Student: The target is a CSD domain-containing protein from Rhodospirillales: MSDYQGDGGDVREVRGKIKWFRADKGYGFVTPADGSSDVFLHISALKDAGLQDAPEGSSIHCEVGQGRKGIQVLRIISLDTSTATARPPRRPSMPPRMSDH
The starting nanobody, numbered sequentially along its chain: QVKLQESGGGLVQPGESLTLSCAVSVRISNNYAVGWYRQAPGKQREMVASIILGYFTDYLDSVKGRFTVSRDNTKNTVKLQMNSLKPEDTAIYYCNAGIMTPRGEPDYWGQGTQVTVSS

Predicted complex (target, then binder):
Amino acid sequence: MSDYQGDGGDVREVRGKIKWFRADKGYGFVTPADGSSDVFLHISALKDAGLQDAPEGSSIHCEVGQGRKGIQVLRIISLDTSTATARPPRRPSMPPRMSDH
Amino acid sequence: QVKLQESGGGLVQPGESLTLSCAVSVRISNNYAVGWYRQAPGKQREMVASIILGYFTDYLDSVKGRFTVSRDNTKNTVKLQMNSLKPEDTAIYYCNAGIMTPRGEPDYWGQGTQVTVSS
Repeated sequence: MSDYQGDGGDVREVRGKIKWFRADKGYGFVTPADGSSDVFLHISALKDAGLQDAPEGSSIHCEVGQGRKGIQVLRIISLDTSTATARPPRRPSMPPRMSDH
Repeated sequence: QVKLQESGGGLVQPGESLTLSCAVSVRISNNYAVGWYRQAPGKQREMVASIILGYFTDYLDSVKGRFTVSRDNTKNTVKLQMNSLKPEDTAIYYCNAGIMTPRGEPDYWGQGTQVTVSS
């Protein structure tokens, strides 16, 4: 049965892949293996599991449930980075300044 | 093109409050993460407060309980209420809107507004 009170949704176990995660922004998404909709992943769920990142393509086993306005990862059971894909580093964003010339 | 314009910065004493406002030129959907970053001289830019998916608020640990981010989709504004300001909050504050995709582009920034808390 659901472990949650106040959120009003069922909790289910999901296996899938990290679709992407931006550690610099603190969020990303999981693609479930069963073909259901992508699931929002916040860095707090990673930190609760002792993790700081979730490389794209990593295999994830997690609990998913209804948050305030959408499905999100509630708890990470395991993360296997051996399936992660290699990707080029993203460019850092820089705010424009009027005097930067 | 999305344009962001900050206002509300200034010089204040420790313990005082400021409200920053960010006017956004178009309606921003919930697939954007909108919020505030800051950069002090000689420091790296850091996230201060962000609204994700239109409801999930995320805060820098040192500002939790003092700062509140909010969004008014009707007026296309994002606000940052800053209470109990400290000298270490002195920085240029930037409004940011970033689409929630793998590349995070286009990522839109305001020009910045200076907040100075006297020591």

Tutor: All structures and effects discussed here come from a computational model, so they are plausible predictions that no measurement has confirmed.

Student: What happens with L53S and F56W in the binder's CDR2, plus D107Y in CDR3?

Tutor: Computed binding goes down. Originally, L53 rests on target F40, F56 on target F40 and H42, and D107 forms a salt bridge with target K25 and a hydrogen bond with S93. The mutant has no reliable pose, but giving up a hydrophobic side chain and a negative charge could explain the drop.

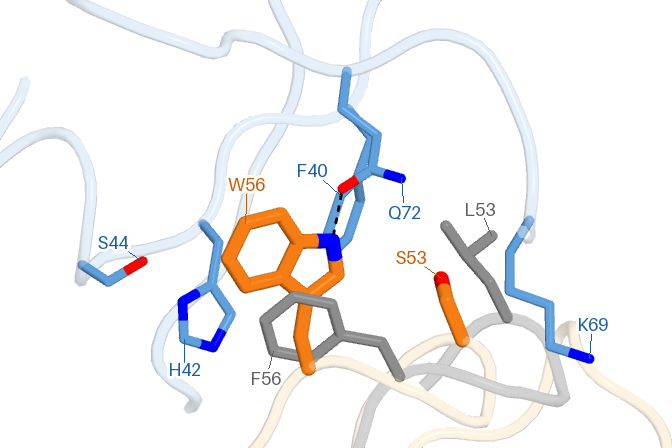
F56W and L53S near target F40, H42 and K69, with old side chains gray, new ones orange and target residues blue. Each close-up shows one of several predicted models, with close polar atoms joined by dashes; the discussion ignores those that don't recur across predictions.

Student: How about N30D in CDR1, Y55V in CDR2 and M100F in CDR3?

Tutor: This mutant is predicted to bind much more tightly and becomes the best design so far. N30 had no stable contact, whereas D30 pairs with the target's positive K69. V55 keeps tyrosine's contact with that loop residue and adds R68. M100 lay against target W20 and Y27, while F100 lies against Y27, F29 and F40, aromatic strand residues that should suit a flat, nonpolar ring. The pose also shifts, so no single mutation can take the credit.

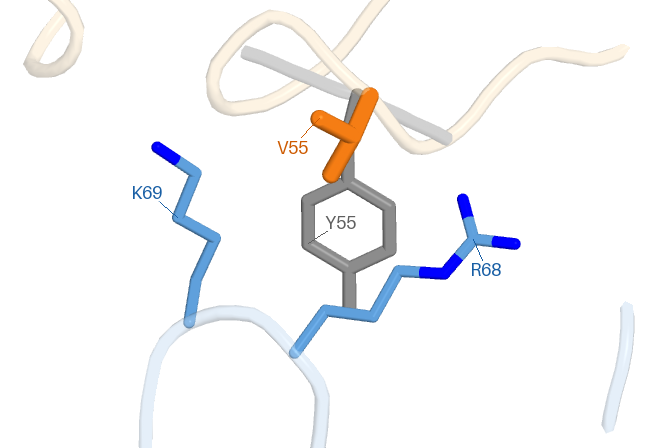
Y55V beside target R68 and K69, with the binders superimposed.

Student: From that design, what about Y59W and D107E?

Tutor: They are expected to hurt badly. Binder position 59 only grazes target K47 with either ring. D107 forms salt bridges with target R22 and K25, but E107 keeps only the one to K25. The longer acid may fit less well, though the tryptophan could also be responsible.

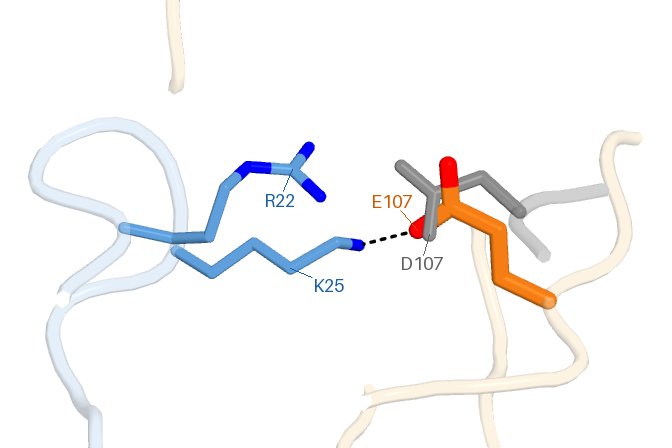
D107E beside target R22 and K25.

Student: And T101S with E105R, both in CDR3?

Tutor: Computed binding falls sharply. T101 only brushes target W20, Y27 and F29, E105 has no lasting contact, and the mutant cannot be placed reliably. The contacts explain little, although turning an acid into arginine may be unfavorable near a target surface rich in lysine and arginine.

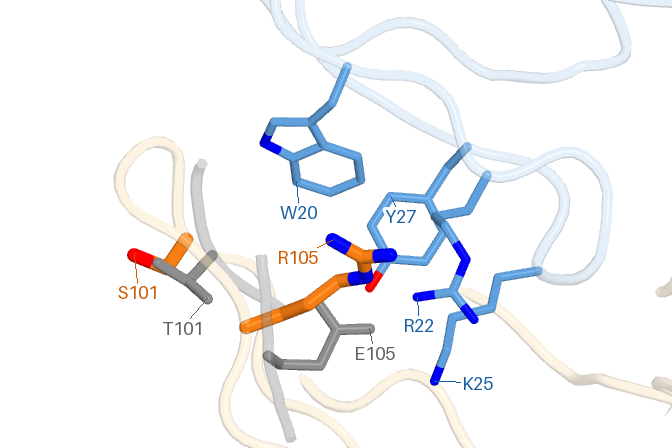
T101S and E105R near target W20, R22, K25 and Y27.

Student: What do L53D, F100I and T101F do together?

Tutor: The nanobody is predicted to bind far more weakly, in a different pose. L53 lay against target F40 and K69, whereas D53 pairs with K25. I100 keeps target Y27 and F40, loses F29 and gains a backbone hydrogen bond to H42. F101 moves from the edge of the aromatic patch onto target K25, G26 and I43. These new contacts apparently do not make up for the old arrangement.

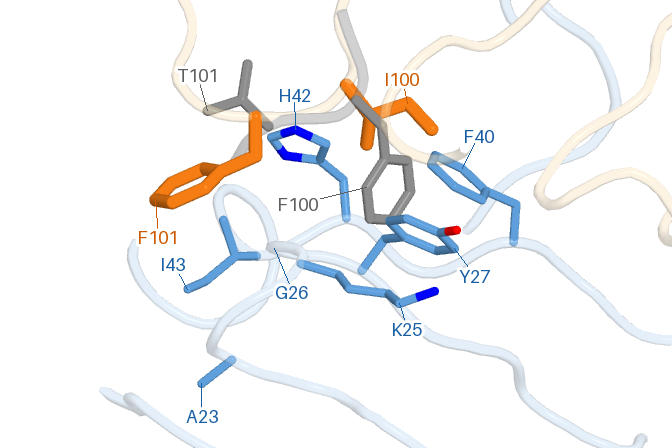
F100I and T101F near target K25, Y27, F40 and H42, with the binders superimposed.

Student: Suppose CDR3 takes T101F, E105F and D107W.

Tutor: Computed binding drops steeply, and no dependable pose emerges. T101 and E105 contributed little direct contact, but tryptophan cannot replace the salt bridges from D107 to target R22 and K25. The bulky rings may also crowd the binder's loop.

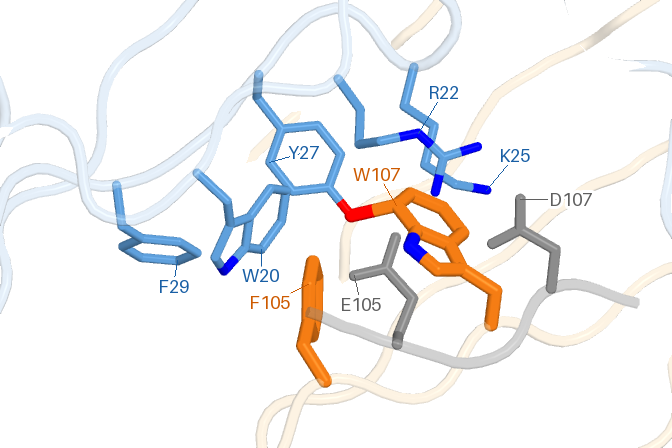
D107W and E105F near target W20, R22, K25 and Y27.

Student: What about L53H, T57I and E105L?

Tutor: That combination is expected to hurt a great deal. The pose shifts, and H53 keeps leucine's contact with target K69 but loses F40. Binder position 57 still only skims target H42, and 105 still has no stable partner. The more polar histidine may be a poor match for F40.

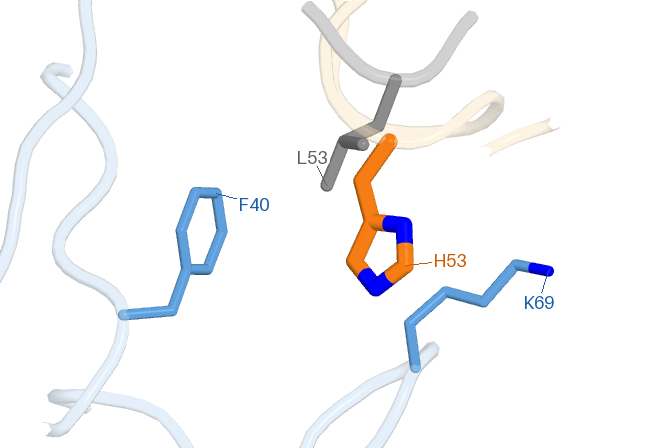
L53H beside target F40 and K69.

Student: How do Y59Q and D107Q fare?

Tutor: Predicted binding is much weaker, with no trustworthy pose. Y59 hardly reached target K47, so the charge at binder position 107 is the likelier cause. Glutamine can form hydrogen bonds, but not aspartate's salt bridges to target R22 and K25.

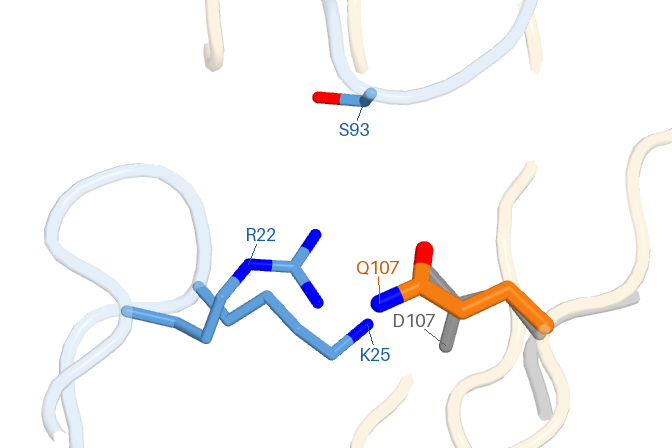
D107Q near target R22, K25 and S93, with the binders superimposed.

Student: What is the effect of F100M, P102S and G104D?

Tutor: Computed binding goes down. In a shifted pose, M100 keeps target Y27 and F40 but loses F29. P102 had a backbone hydrogen bond to target W20 and leaned on F29 and D38, while S102 merely grazes W20. Position 104 trades a faint contact with W20 for faint ones with target R87 and R90. Binder R103 gains contact with W20 and a salt bridge to target E56, but sits close to the like-charged R87. Lost packing and repulsion may both contribute.

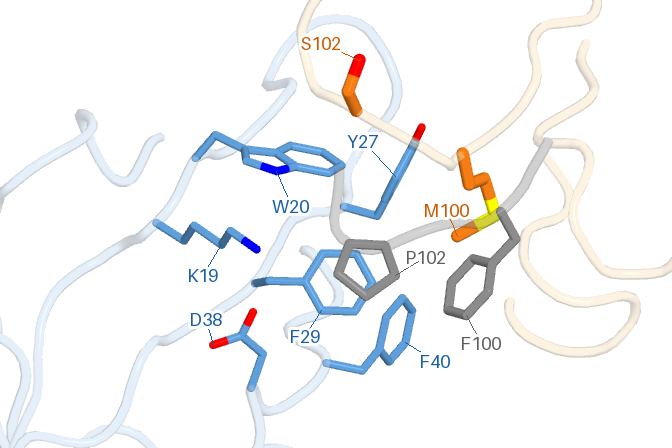
F100M and P102S near target W20, Y27, F29, D38 and F40.

Student: And F100I, P102S and E105V?

Tutor: Computed binding is essentially unchanged, so the best design so far stays. I100 covers target Y27, F29 and F40 as phenylalanine did. S102 keeps proline's contacts and adds hydrogen bonds to target K19 and D38, and V105, unlike glutamate, settles against W20, K25 and Y27. Meanwhile, binder F56 loses target K69 and D107 loses R22. The gains and losses seem to cancel.

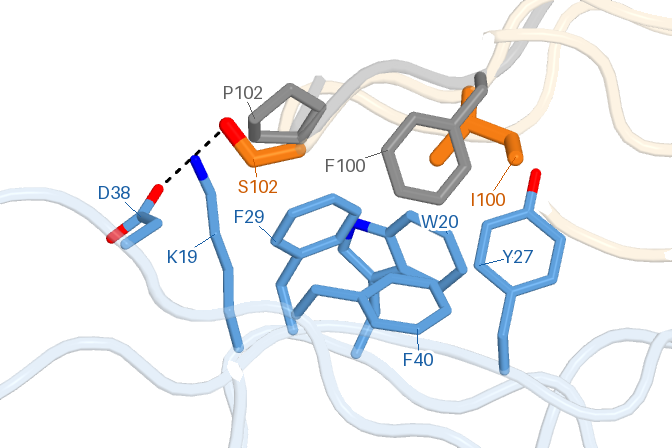
P102S and F100I near target K19, W20, Y27, F29, D38 and F40.

Student: What if the binder carries F56Y, T57D and F100A?

Tutor: It is predicted to bind much more weakly, and its placement is uncertain. F56 sat against target F40, H42, K69 and Q72, while T57 only skimmed H42. Alanine is probably too small to cover the aromatic patch beneath F100, though the added hydroxyl at 56 or charge at 57 could matter too.

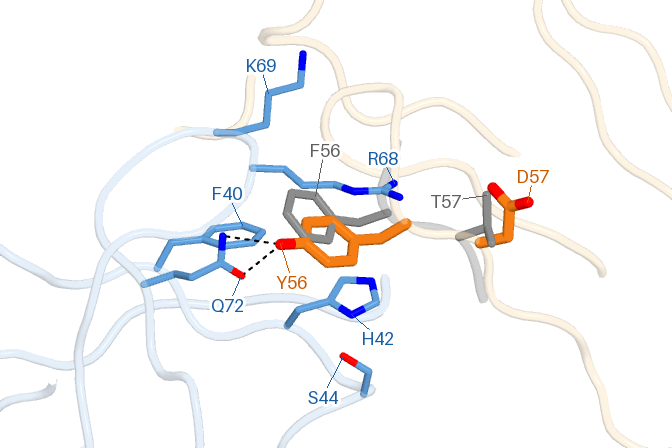
F56Y and T57D near target F40, H42, K69 and Q72.

Student: How about D30E, F100Y and T101S?

Tutor: Computed binding goes down a long way. Yet E30 still pairs with target K69, Y100 still lies on Y27, F29 and F40, and S101 is as peripheral as threonine was. The contacts do not explain this result.

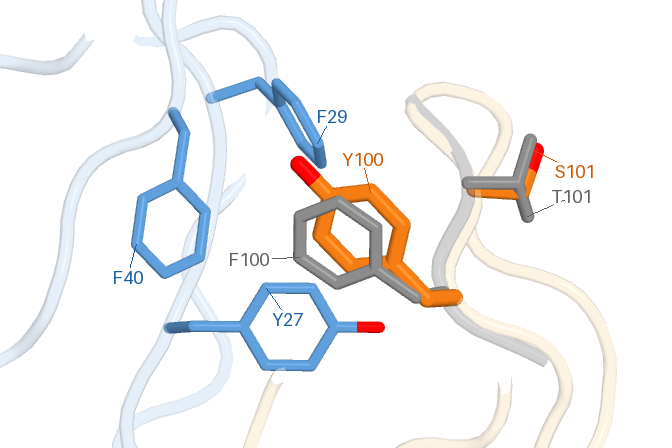
F100Y and T101S near target Y27, F29 and F40.

Student: What comes of I52Y, N96S and E105D?

Tutor: These mutations are expected to hurt substantially, and the model finds no reliable pose. I52 nestled against target Y27, F40 and H42, N96 hydrogen-bonded to target K25, and E105 had no regular partner. Tyrosine may be too large for its space, and serine too short to reach the lysine.

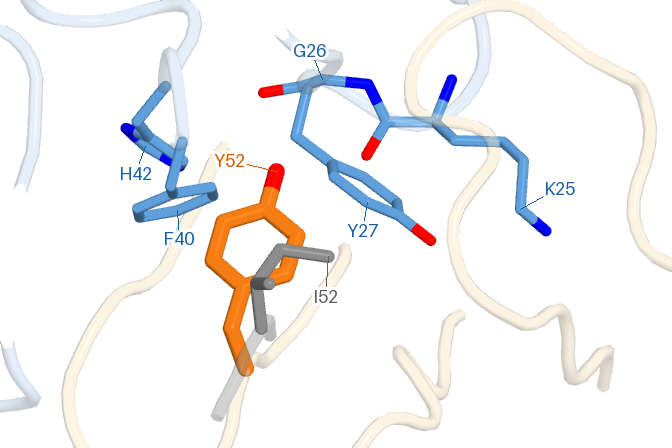
I52Y near target Y27, F40 and H42, with the binders superimposed.

Student: And I52F, V55I and D58Y, all in CDR2?

Tutor: Predicted binding weakens greatly, with the pose unresolved. A ring again replaces I52, and isoleucine adds bulk where V55 met target R68 and K69. D58 lay against I43 and formed a salt bridge with K47 in the target's helix, a pairing tyrosine cannot make. Crowding and lost charge are both plausible causes.

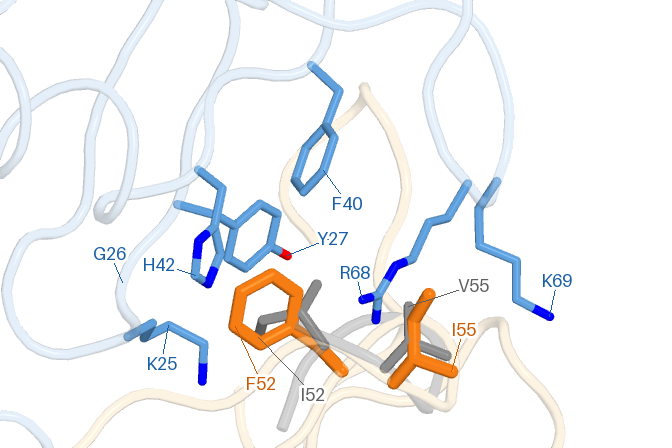
I52F and V55I near target Y27, F40, R68 and K69, with the binders superimposed.

Student: What about P102S, R103Y and G104D?

Tutor: Computed binding goes up, making this the best design so far. R103 hardly touched target W20. In the shifted pose, Y103 lies against W20, R22, R87 and R90, with a backbone hydrogen bond to R90. S102 gives up proline's contacts except for a light touch on W20, and D104 has no stable partner. A neutral ring can stack with tryptophan and arginines without charge repulsion, which may explain the gain. The earlier mutant with P102S and G104D kept R103, but it also carried F100M, so tyrosine's effect is not isolated.

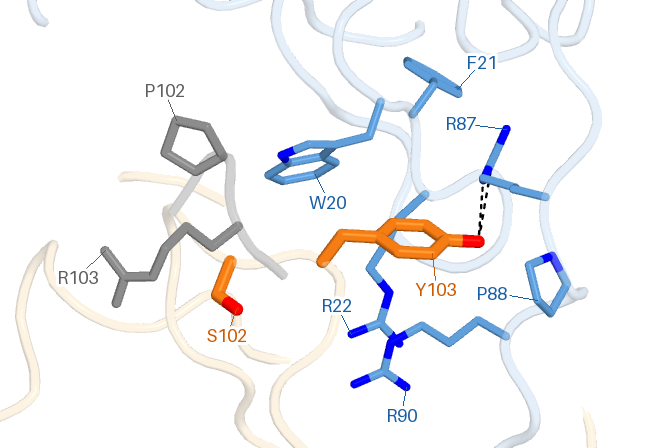
R103Y and P102S near target W20, R22, R87 and R90, with the binders superimposed.

Student: Starting from there, what do L53D, A97P and E105S do?

Tutor: The mutant is predicted to bind far more weakly and has no convincing pose. L53 rested on target F40 and K69, A97 grazed K25, and E105 had acquired a backbone hydrogen bond to R90. Aspartate probably suits the F40 ring poorly, and proline may distort the base of CDR3.

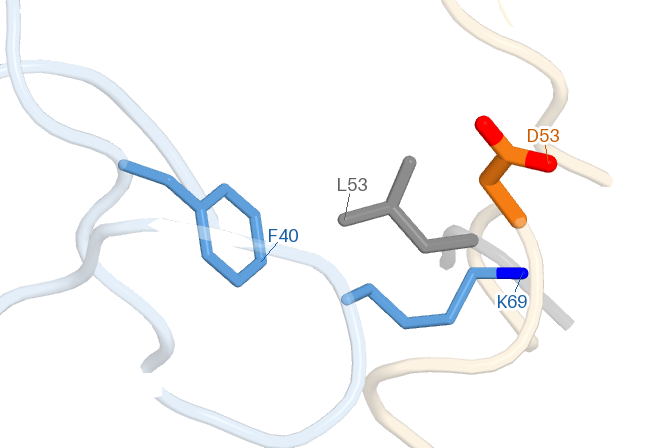
L53D near target F40 and K69, with the binders superimposed.

Student: How about A33T and V34F in CDR1?

Tutor: They are expected to help, and this becomes the best design so far. A33 touched target Y27 and made a backbone hydrogen bond with K25. T33 keeps the Y27 contact and hydrogen-bonds to K25, plausibly through its hydroxyl. Neither V34 nor F34 has a stable target contact, so any contribution there is probably indirect.

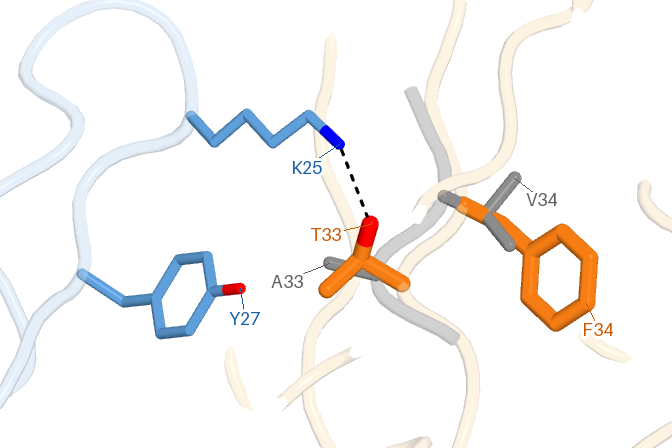
A33T and V34F near target K25 and Y27.

Student: With those in place, what about T57Q, G98A and F100M?

Tutor: Computed binding falls heavily. Q57 still only brushes target H42, and A98 grazes R22 as well as K25. M100 retains phenylalanine's contacts with target Y27, F29 and F40. Elsewhere, binder F56 loses target K69, and D107 loses its salt bridge to K25. These indirect losses may matter, but their source is unclear.

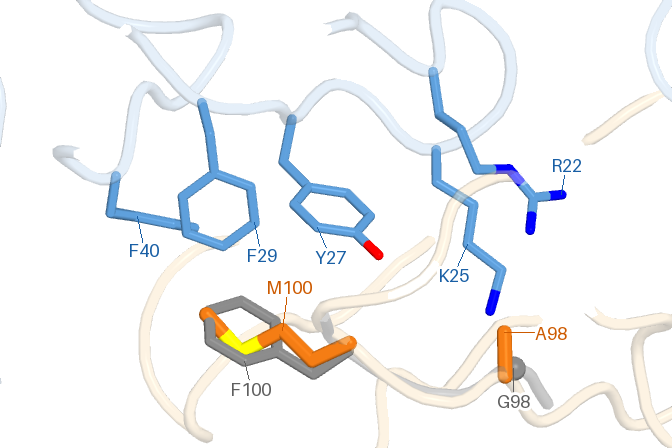
F100M and G98A near target R22, K25, Y27, F29 and F40.

Student: Which design is best overall?

Tutor: The one carrying N30D, A33T, V34F, Y55V, M100F, P102S, R103Y and G104D. It has a confidently modelled interface and is predicted to bind much more tightly than the starting nanobody.
Its sequence is: QVKLQESGGGLVQPGESLTLSCAVSVRISDNYTFGWYRQAPGKQREMVASIILGVFTDYLDSVKGRFTVSRDNTKNTVKLQMNSLKPEDTAIYYCNAGIFTSYDEPDYWGQGTQVTVSS

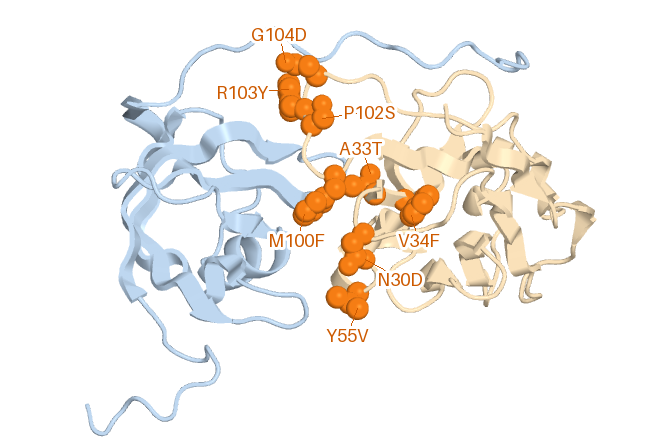
The final complex, with the target pale blue, the binder pale orange and side chains that differ from the start as orange spheres.

Student: So what does this target want from a binder?

Tutor: The predictions favor a hydrophobic center surrounded by acidic and polar groups. Binder I52, L53, F56 and F100 cover the target's aromatic patch of Y27, F29 and F40. Phenylalanine at 100 appears in every improved design, although isoleucine is tolerated in one combination. Compact V55 meets target R68 and K69, and aromatic Y103 lies among W20 and the nearby arginines.

Around that center, aspartates meet the target's positive charges: D30 pairs with K69, D58 with K47, D104 with R87, and D107 with R22, K25 and R90. Binder T33, S50 and N96 supply hydrogen bonds around target K25, and framework Y37 adds one to target D24.

The predictions argue against rings at binder position 52, polar residues at 53, alanine or methionine at 100, and replacing D107, even with glutamate. Since every mutant combines several mutations, these preferences are inferences rather than isolated effects.